Biochemist: Which surface of the target does the binder cover?

Structural biologist: Mainly one helix and the loop leading into it, on a GIY-YIG domain-containing protein from Nitrosotalea. The binder is a three-helix miniprotein of 64 residues. All structures and binding changes here are computed predictions, not observations.

Biochemist: The target sequence is: MSYSDWMPFNKENIGKVPIKAGVYFLGSEHETTYIGASNNIHERLEEHMNSTDVCIKGTVSFCYHETLFPEAEEEKQLTAFQYEHGRLPKCNKSK

The starting binder is: DEEREIRRLMSNPRVRRKYREMMRYLALVRRYEGSDSEDSRNFRRRFLELYDEFIDLVEEVLAQ

The predicted pose of the binder on its target:
């Protein structure tokens, strides 16, 4: 199971995202800022594009990974990020 | 479709047992999130190991 390439965070590229379960990564110029999961990653990314959350509004790029087990994959990715960086992504830390 | 594929996977007892074990450790990771104890680190490590084993098993079953 492979990840998509990172791509600019815009309506055109979100339009190419499948209506499938998966995990996704939002990024700024310098880092991954948010890791999320959904049973419909297309719809969730559209929601983030229209977000009023100041942290999410700073997103410039994204990628995604289709998975039949989005909840487990989300936690795996968050756990791995925390292991590598000693923290959650900055837009996830309010959990 | 994804629902049918999940049902086929979960009909396999090895897949179900591994899934349940992995999800049990996920619950522990979430319960101790924000803690920097040895137990919390061990739960995270064990969850990552179980996740890898689960995905390997899923791929094995799907390849049949």
């Amino acid at each position: 199971m492979s990840y998509s390439d990172w791509m600019p965070f815009n309506k055109e590229n979100i339009g190419k995202v499948p209506i499938k379960a998966g995990v996704y990564f939002l990024g700024s110029e310098h880092e991954t800022t948010y890791i999320g999961a959904s049973n419909n990653i297309h719809e969730r990314l559209e929601e983030h594009m229209n977000s009023t959350d100041v942290c999410i509004k700073g997103t410039v790029s994204f990628c995604y990974h289709e998975t039949l087990f989005p909840e487990a994959e989300e936690e795996k990715q968050l756990t791995a990020f925390q292991y590598e960086h000693g923290r959650l992504p900055k837009c996830n830390k309010s959990k | 479709d994804e629902e049918r594929e999940i049902r086929r996977l979960m009909s396999n007892p090895r897949v179900r047992r591994k899934y349940r074990e992995m999800m049990r450790y996920l619950a522990l990771v979430r319960r101790y999130e924000g803690s920097d104890s040895e137990d919390s680190r061990n739960f995270r490590r064990r969850f990552l190991e179980l996740y890898d084993e689960f995905i390997d098993l899923v791929e094995e079953v799907l390849a049949q």

How do they meet?

Structural biologist: The binder's first helix lies against the target's loop residues Leu68 and Phe69. Its other two helices cover the target helix from Glu71 to Thr79.

Biochemist: What does the first step, Glu2Leu + Leu26Phe in the binder, do?

Structural biologist: It is predicted to destabilize the complex. Glu2 hydrogen-bonds to the backbone of target Ala21, which a leucine side chain cannot do, and Leu26 rests against target Glu75, where a ring may be too bulky. The variant has no reliable pose, so these are only inferences.

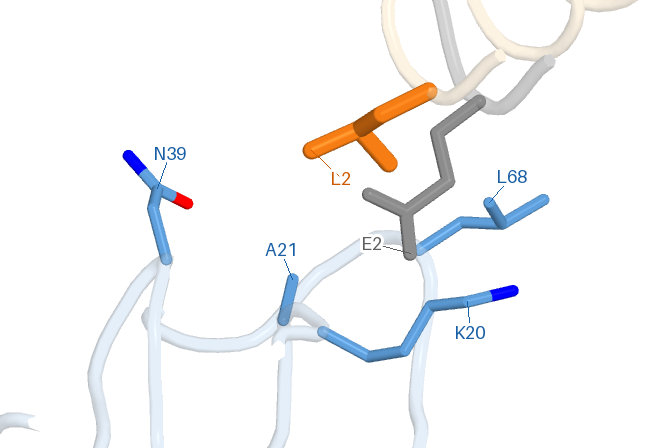
Glu2Leu near target Ala21 and Leu68, with the old side chain gray, the new one orange and target residues blue. Dashes in these pictures mark polar contacts in a single prediction; the text counts only contacts that most of the models share.

Biochemist: Back on the starting design, what about Tyr51Met + Ile55Glu + Val58Ile?

Structural biologist: Predicted affinity decreases. Met51 still touches target Ala72, Glu73 and Lys76, but lacks tyrosine's hydrogen bond to Glu73. Glu55 gives up packing on target Met1 and forms a salt bridge with Lys76, close to the like charge of Glu73. Ile58 packs better on target Phe69, apparently without compensating.

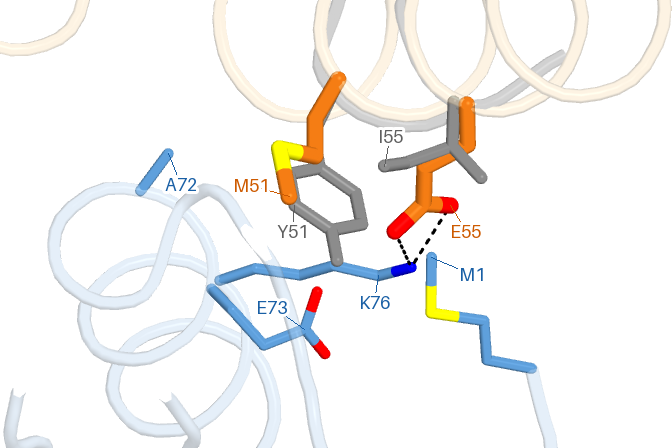
Tyr51Met + Ile55Glu beside target Met1, Ala72, Glu73 and Lys76.

Biochemist: And Met10Leu + Phe54Ser?

Structural biologist: The pair is predicted to destabilize the complex. Both original residues contact target Phe69. The new arrangement is uncertain, but a small, polar serine would probably leave that ring less covered.

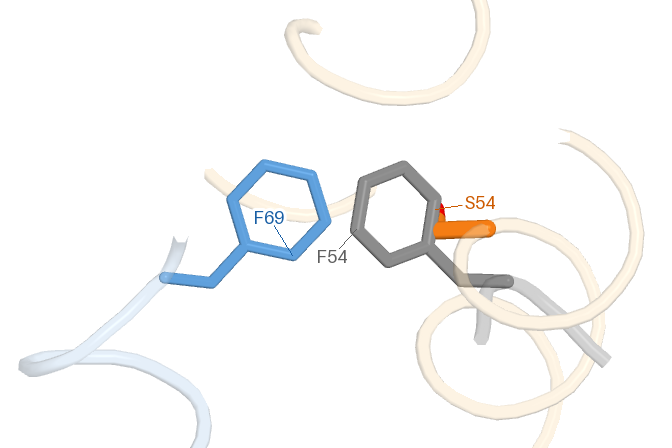
Phe54Ser next to target Phe69.

Biochemist: How does Tyr19Lys + Arg44His + Glu59Asn fare?

Structural biologist: Predicted affinity decreases. Lys19 and His44 keep the contacts with target Phe69 and Thr79, while Asn59 loses a marginal one with Met1. Elsewhere, binder Arg30 loses its salt bridge to target Glu75, and binder Glu2 trades its Ala21 hydrogen bond for a salt bridge with target Lys20. The cost may lie in these indirect shifts.

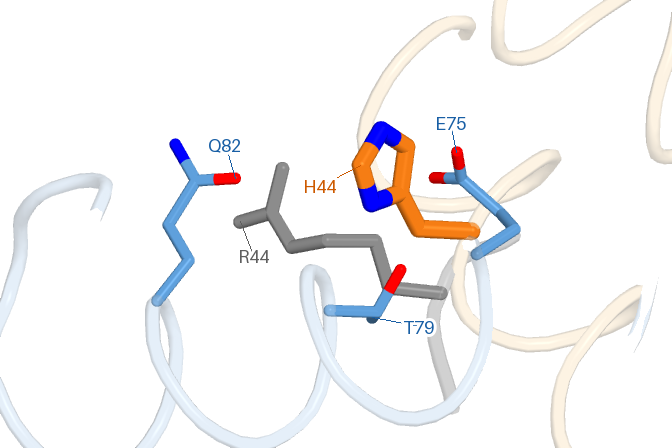
Arg44His with target Glu75, Thr79 and Gln82.

Biochemist: Next comes Glu2Asp + Tyr19Val + Val29Leu.

Structural biologist: This set is predicted to destabilize the complex, and its placement is unclear. The shorter Asp2 may not reach target Ala21, and Val19 offers Phe69 less surface than tyrosine. Val29 only grazes the target helix to begin with.

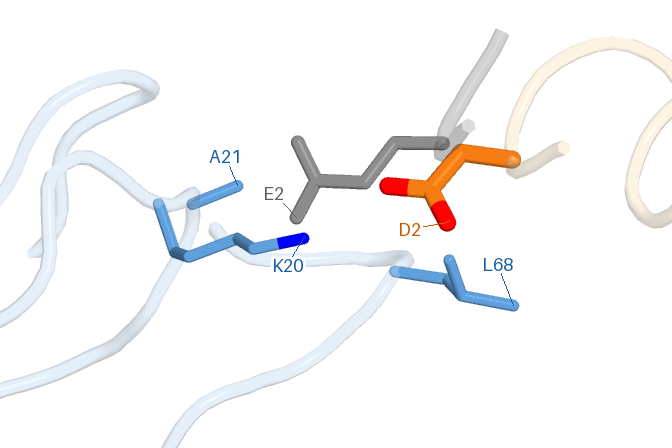
Glu2Asp near target Lys20, Ala21 and Leu68.

Biochemist: What happens with Leu9Ile + Tyr51Lys?

Structural biologist: Predicted affinity decreases sharply, and no dependable pose emerges. Isoleucine reshapes a contact with target Phe69. Lysine could in principle pair with target Glu73, but it replaces a flat ring with a flexible chain and brings positive charge near target Lys76.

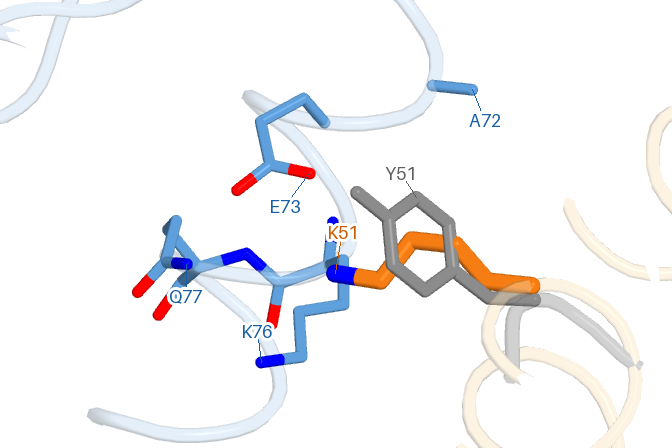
Tyr51Lys laid onto the earlier design's pose, with target Ala72, Glu73, Lys76 and Gln77.

Biochemist: And Glu2Asp + Leu48Trp + Tyr51Leu?

Structural biologist: They are predicted to destabilize the complex greatly. Leu48 fits against target Lys76 and Thr79, where tryptophan may crowd, and Leu51 has neither tyrosine's ring nor its hydroxyl. Without a trustworthy pose, the blame cannot be divided.

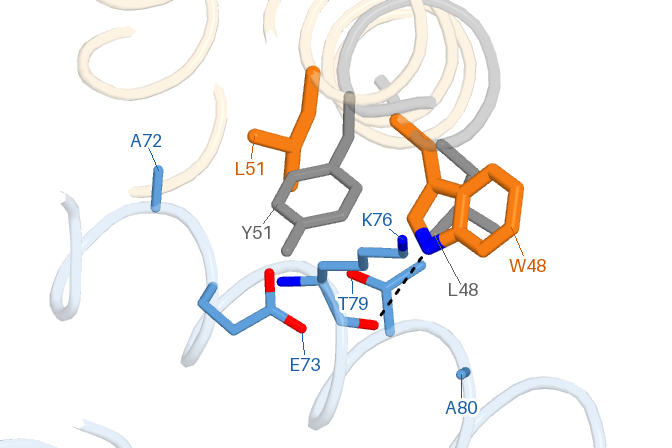
Tyr51Leu + Leu48Trp along target Ala72, Glu73, Lys76, Thr79 and Ala80.

Biochemist: What about Arg30Leu + Leu48Tyr?

Structural biologist: Predicted affinity decreases. Arg30 forms salt bridges with target Glu71 and Glu75, which leucine cannot, and position 48 again receives a bulky ring. Either could matter, though the new contacts are unresolved.

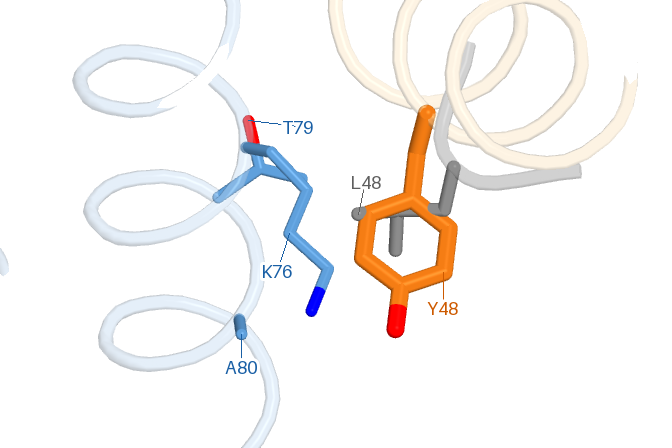
Leu48Tyr beside target Lys76, Thr79 and Ala80.

Biochemist: Then Arg30Tyr + Ile55Gly + Glu59Ile?

Structural biologist: A large decrease in affinity is predicted, with no settled pose. Tyr30 removes the charge facing those two glutamates. Gly55 removes the side chain touching target Met1 and may also loosen the binder's third helix. Glu59 has little contact to lose.

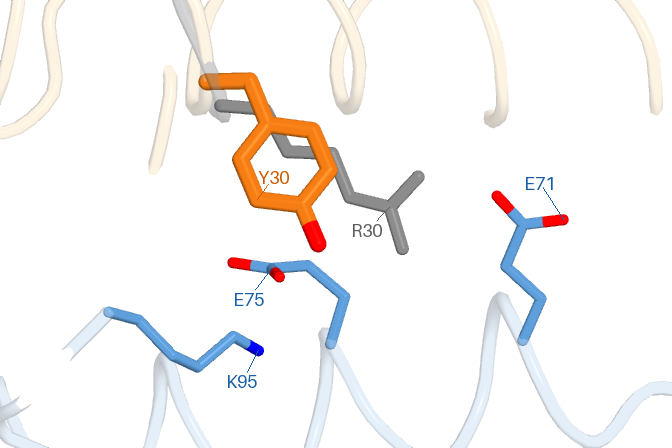
Arg30Tyr laid onto the earlier design's pose, near target Glu71, Glu75 and Lys95.

Biochemist: How about Glu2Tyr + Met10Tyr + Leu48Trp?

Structural biologist: These are predicted to destabilize the complex severely. Large rings replace side chains that touch target Leu68, Phe69 and Lys76, so crowding is plausible, although the variant cannot be placed with confidence. The starting design remains the running best.

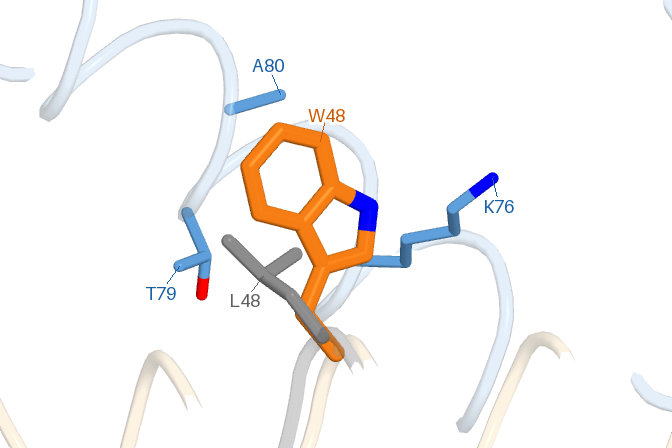
Leu48Trp with target Lys76, Thr79 and Ala80.

Biochemist: What does Leu26Ile + Glu33Arg do?

Structural biologist: Predicted affinity increases greatly, making this the running best. Glu33, in a binder loop, has no lasting contact, whereas Arg33 forms a salt bridge with target Glu75, hydrogen-bonds to Gln82 and lies against Leu88. Ile26 adds target Ala72 to its Glu75 contact, and binder Leu48 now reaches target Tyr83. Reversing the charge near an acidic patch is a likely reason, but neither substitution is tested alone.

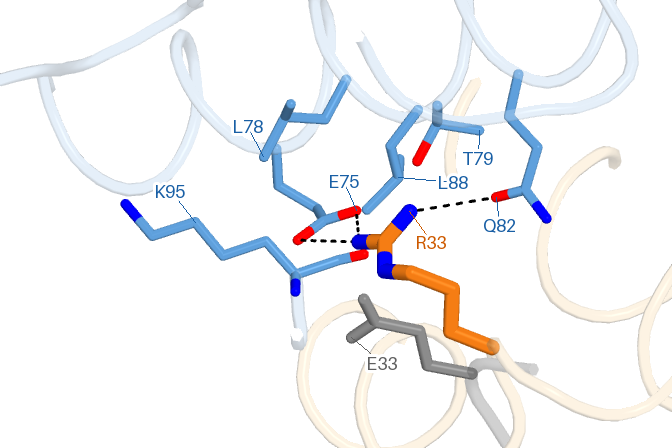
Glu33Arg among target Glu75, Leu78, Thr79, Gln82, Leu88 and Lys95.

Biochemist: Building on that, Val29Phe + Arg30Lys?

Structural biologist: The pair is predicted to destabilize the complex substantially. Phe29 touches target Glu75 as valine does, but Lys30 bridges only to Glu71, where arginine engages both glutamates. Binder Arg33 also loses its hydrogen bond to Gln82, and Leu48 leaves Tyr83. Positive charge alone may not suffice at 30, or the ring may disturb its neighbors.

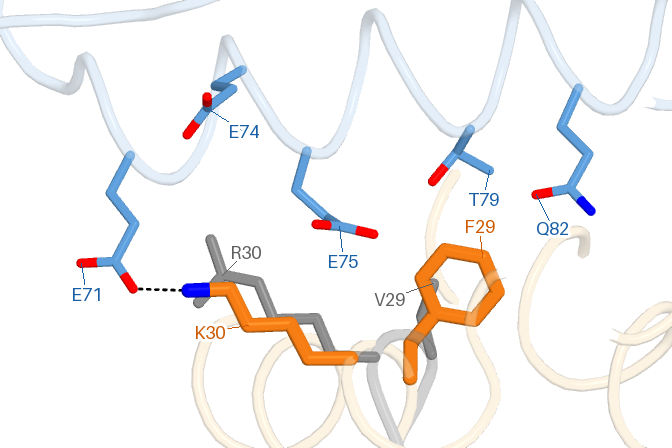
Arg30Lys + Val29Phe facing target Glu71, Glu74, Glu75, Thr79 and Gln82.

Biochemist: And Ile26Leu + Arg44Gln?

Structural biologist: This step is predicted to stabilize the complex and becomes the running best. The restored Leu26 gives up target Ala72, so isoleucine is apparently dispensable. Gln44 touches target Thr79, Gln82 and Tyr83, just as arginine does. The gain may come from nearby, as binder Arg41 and Arg45 settle against Tyr83 and Leu48 reaches Ala80.

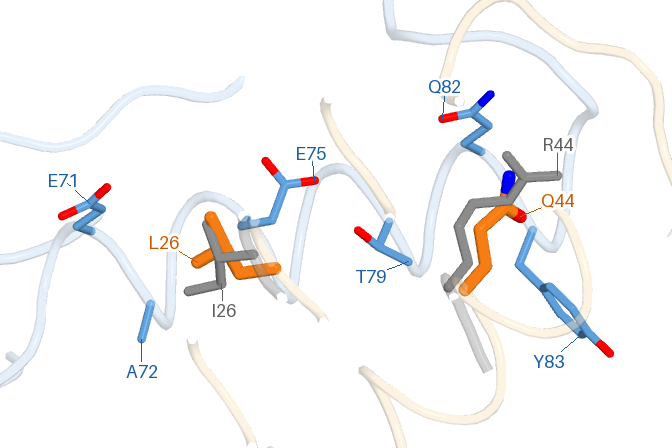
Arg44Gln + Ile26Leu with target Glu71, Ala72, Glu75, Thr79, Gln82 and Tyr83.

Biochemist: What follows from Ile6Val + Met22Leu + Arg45Leu?

Structural biologist: Predicted affinity is essentially unchanged, and the running best stays. Val6 keeps target Leu68 and Leu45 keeps Tyr83, while Leu22 slips almost out of reach of Ala72. Binder Gln44 and Leu48 lose Tyr83, perhaps offset by new packing from binder Glu2, Met10 and Leu26.

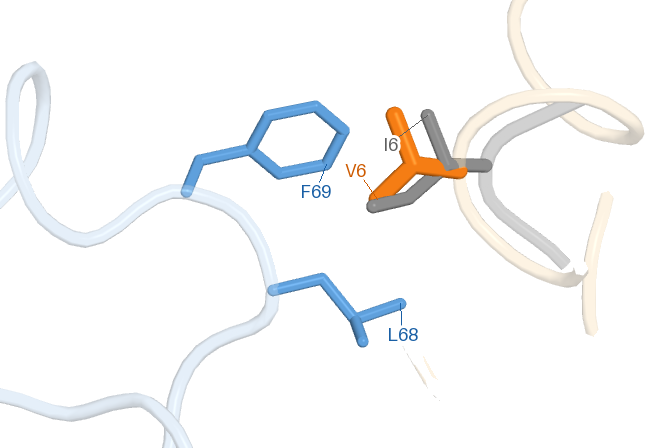
Ile6Val next to target Leu68 and Phe69.

Biochemist: And Glu2Arg + Ile6Val + Leu48Ile?

Structural biologist: Predicted affinity increases, and all three carry forward. In the running best, Glu2 only packs on target Leu68; Arg2 also touches Ala21 and hydrogen-bonds to Asn39 and the Leu68 backbone, as suits a long hydrogen-bond donor. Val6 shifts from Leu68 to Phe69. Ile48 keeps target Thr79, Ala80 and Tyr83 but releases Lys76, which pairs with binder Asp52. Binder Arg41 gains a hydrogen bond to the Tyr83 backbone. Together these seem to outweigh losses such as Arg30's bridge to Glu71.

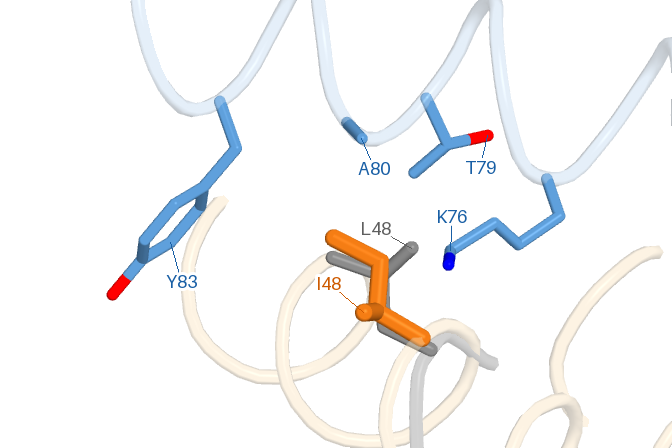
Leu48Ile beside target Lys76, Thr79, Ala80 and Tyr83.

Biochemist: What about Leu9Lys + Tyr51Asn + Phe54Leu?

Structural biologist: They are predicted to destabilize the complex heavily, leaving no credible pose. Lys9 puts a charge beside target Phe69, Leu54 removes its aromatic partner, and Asn51 is probably too small to cover Ala72, Glu73 and Lys76.

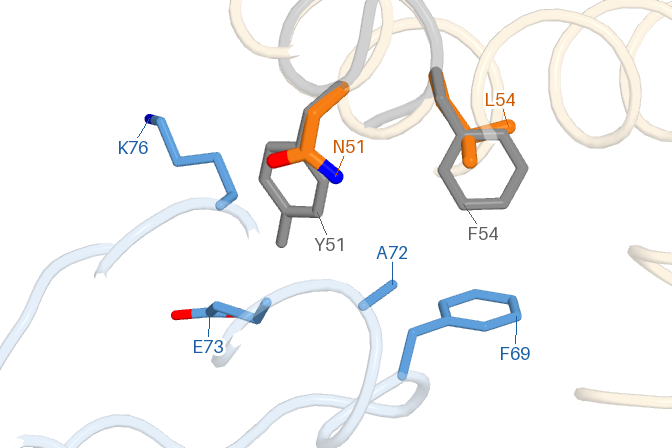
Tyr51Asn + Phe54Leu laid onto the earlier design's pose, with target Phe69, Ala72, Glu73 and Lys76.

Biochemist: And Arg2Tyr + Arg45Phe?

Structural biologist: Predicted affinity decreases steeply. Tyr2 retains the contacts with target Ala21 and Leu68 but loses the hydrogen bond to Asn39. Phe45 no longer holds target Tyr83, and binder Arg41 loses its bond to that residue's backbone. Weakening both ends of the interface may explain the drop.

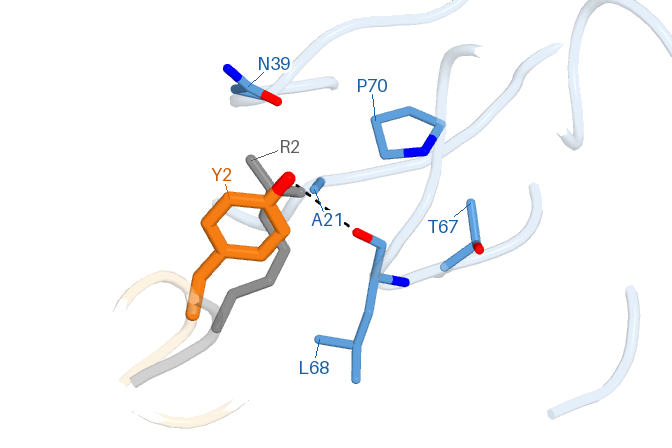
Arg2Tyr among target Ala21, Asn39, Thr67, Leu68 and Pro70.

Biochemist: Which design is best overall?

Structural biologist: The one carrying Glu2Arg + Ile6Val + Glu33Arg + Arg44Gln + Leu48Ile, with a confidently modelled interface and far higher predicted affinity than the start.

Its sequence is: DREREVRRLMSNPRVRRKYREMMRYLALVRRYRGSDSEDSRNFQRRFIELYDEFIDLVEEVLAQ

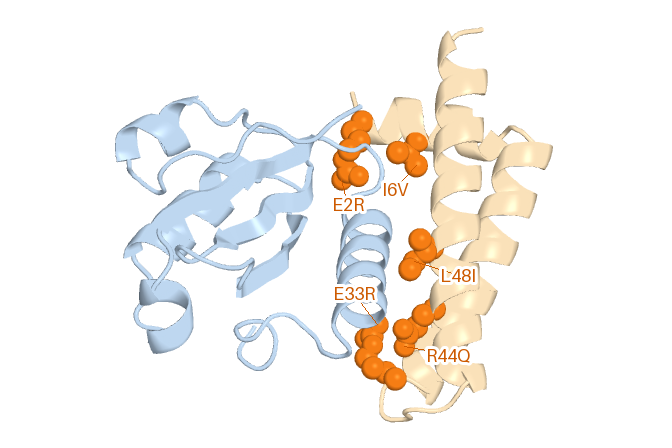
The whole final complex, with the target pale blue, the binder pale orange and side chains that differ from the start as orange spheres.

Biochemist: So what does this target want from a binder?

Structural biologist: The predictions favor nonpolar cover for target Phe69, from binder Val6, Leu9, Phe54 and Val58. Along the target helix they favor Phe47, Asp52 opposite Lys76, and Tyr51 packing while hydrogen-bonding to Glu73. Arginines at binder positions 30 and 33 suit target Glu75, and another at 2 suits Asn39 and the Leu68 backbone. Toward target Thr79, Gln82 and Tyr83, they favor Gln44 and a medium aliphatic residue at 48, with Arg41 and Arg45 against the tyrosine.

They disfavor replacing Tyr51, Phe54 or Arg30, and putting aromatic rings at 2 or 48. Since substitutions always come in groups, these are recurring patterns rather than isolated effects.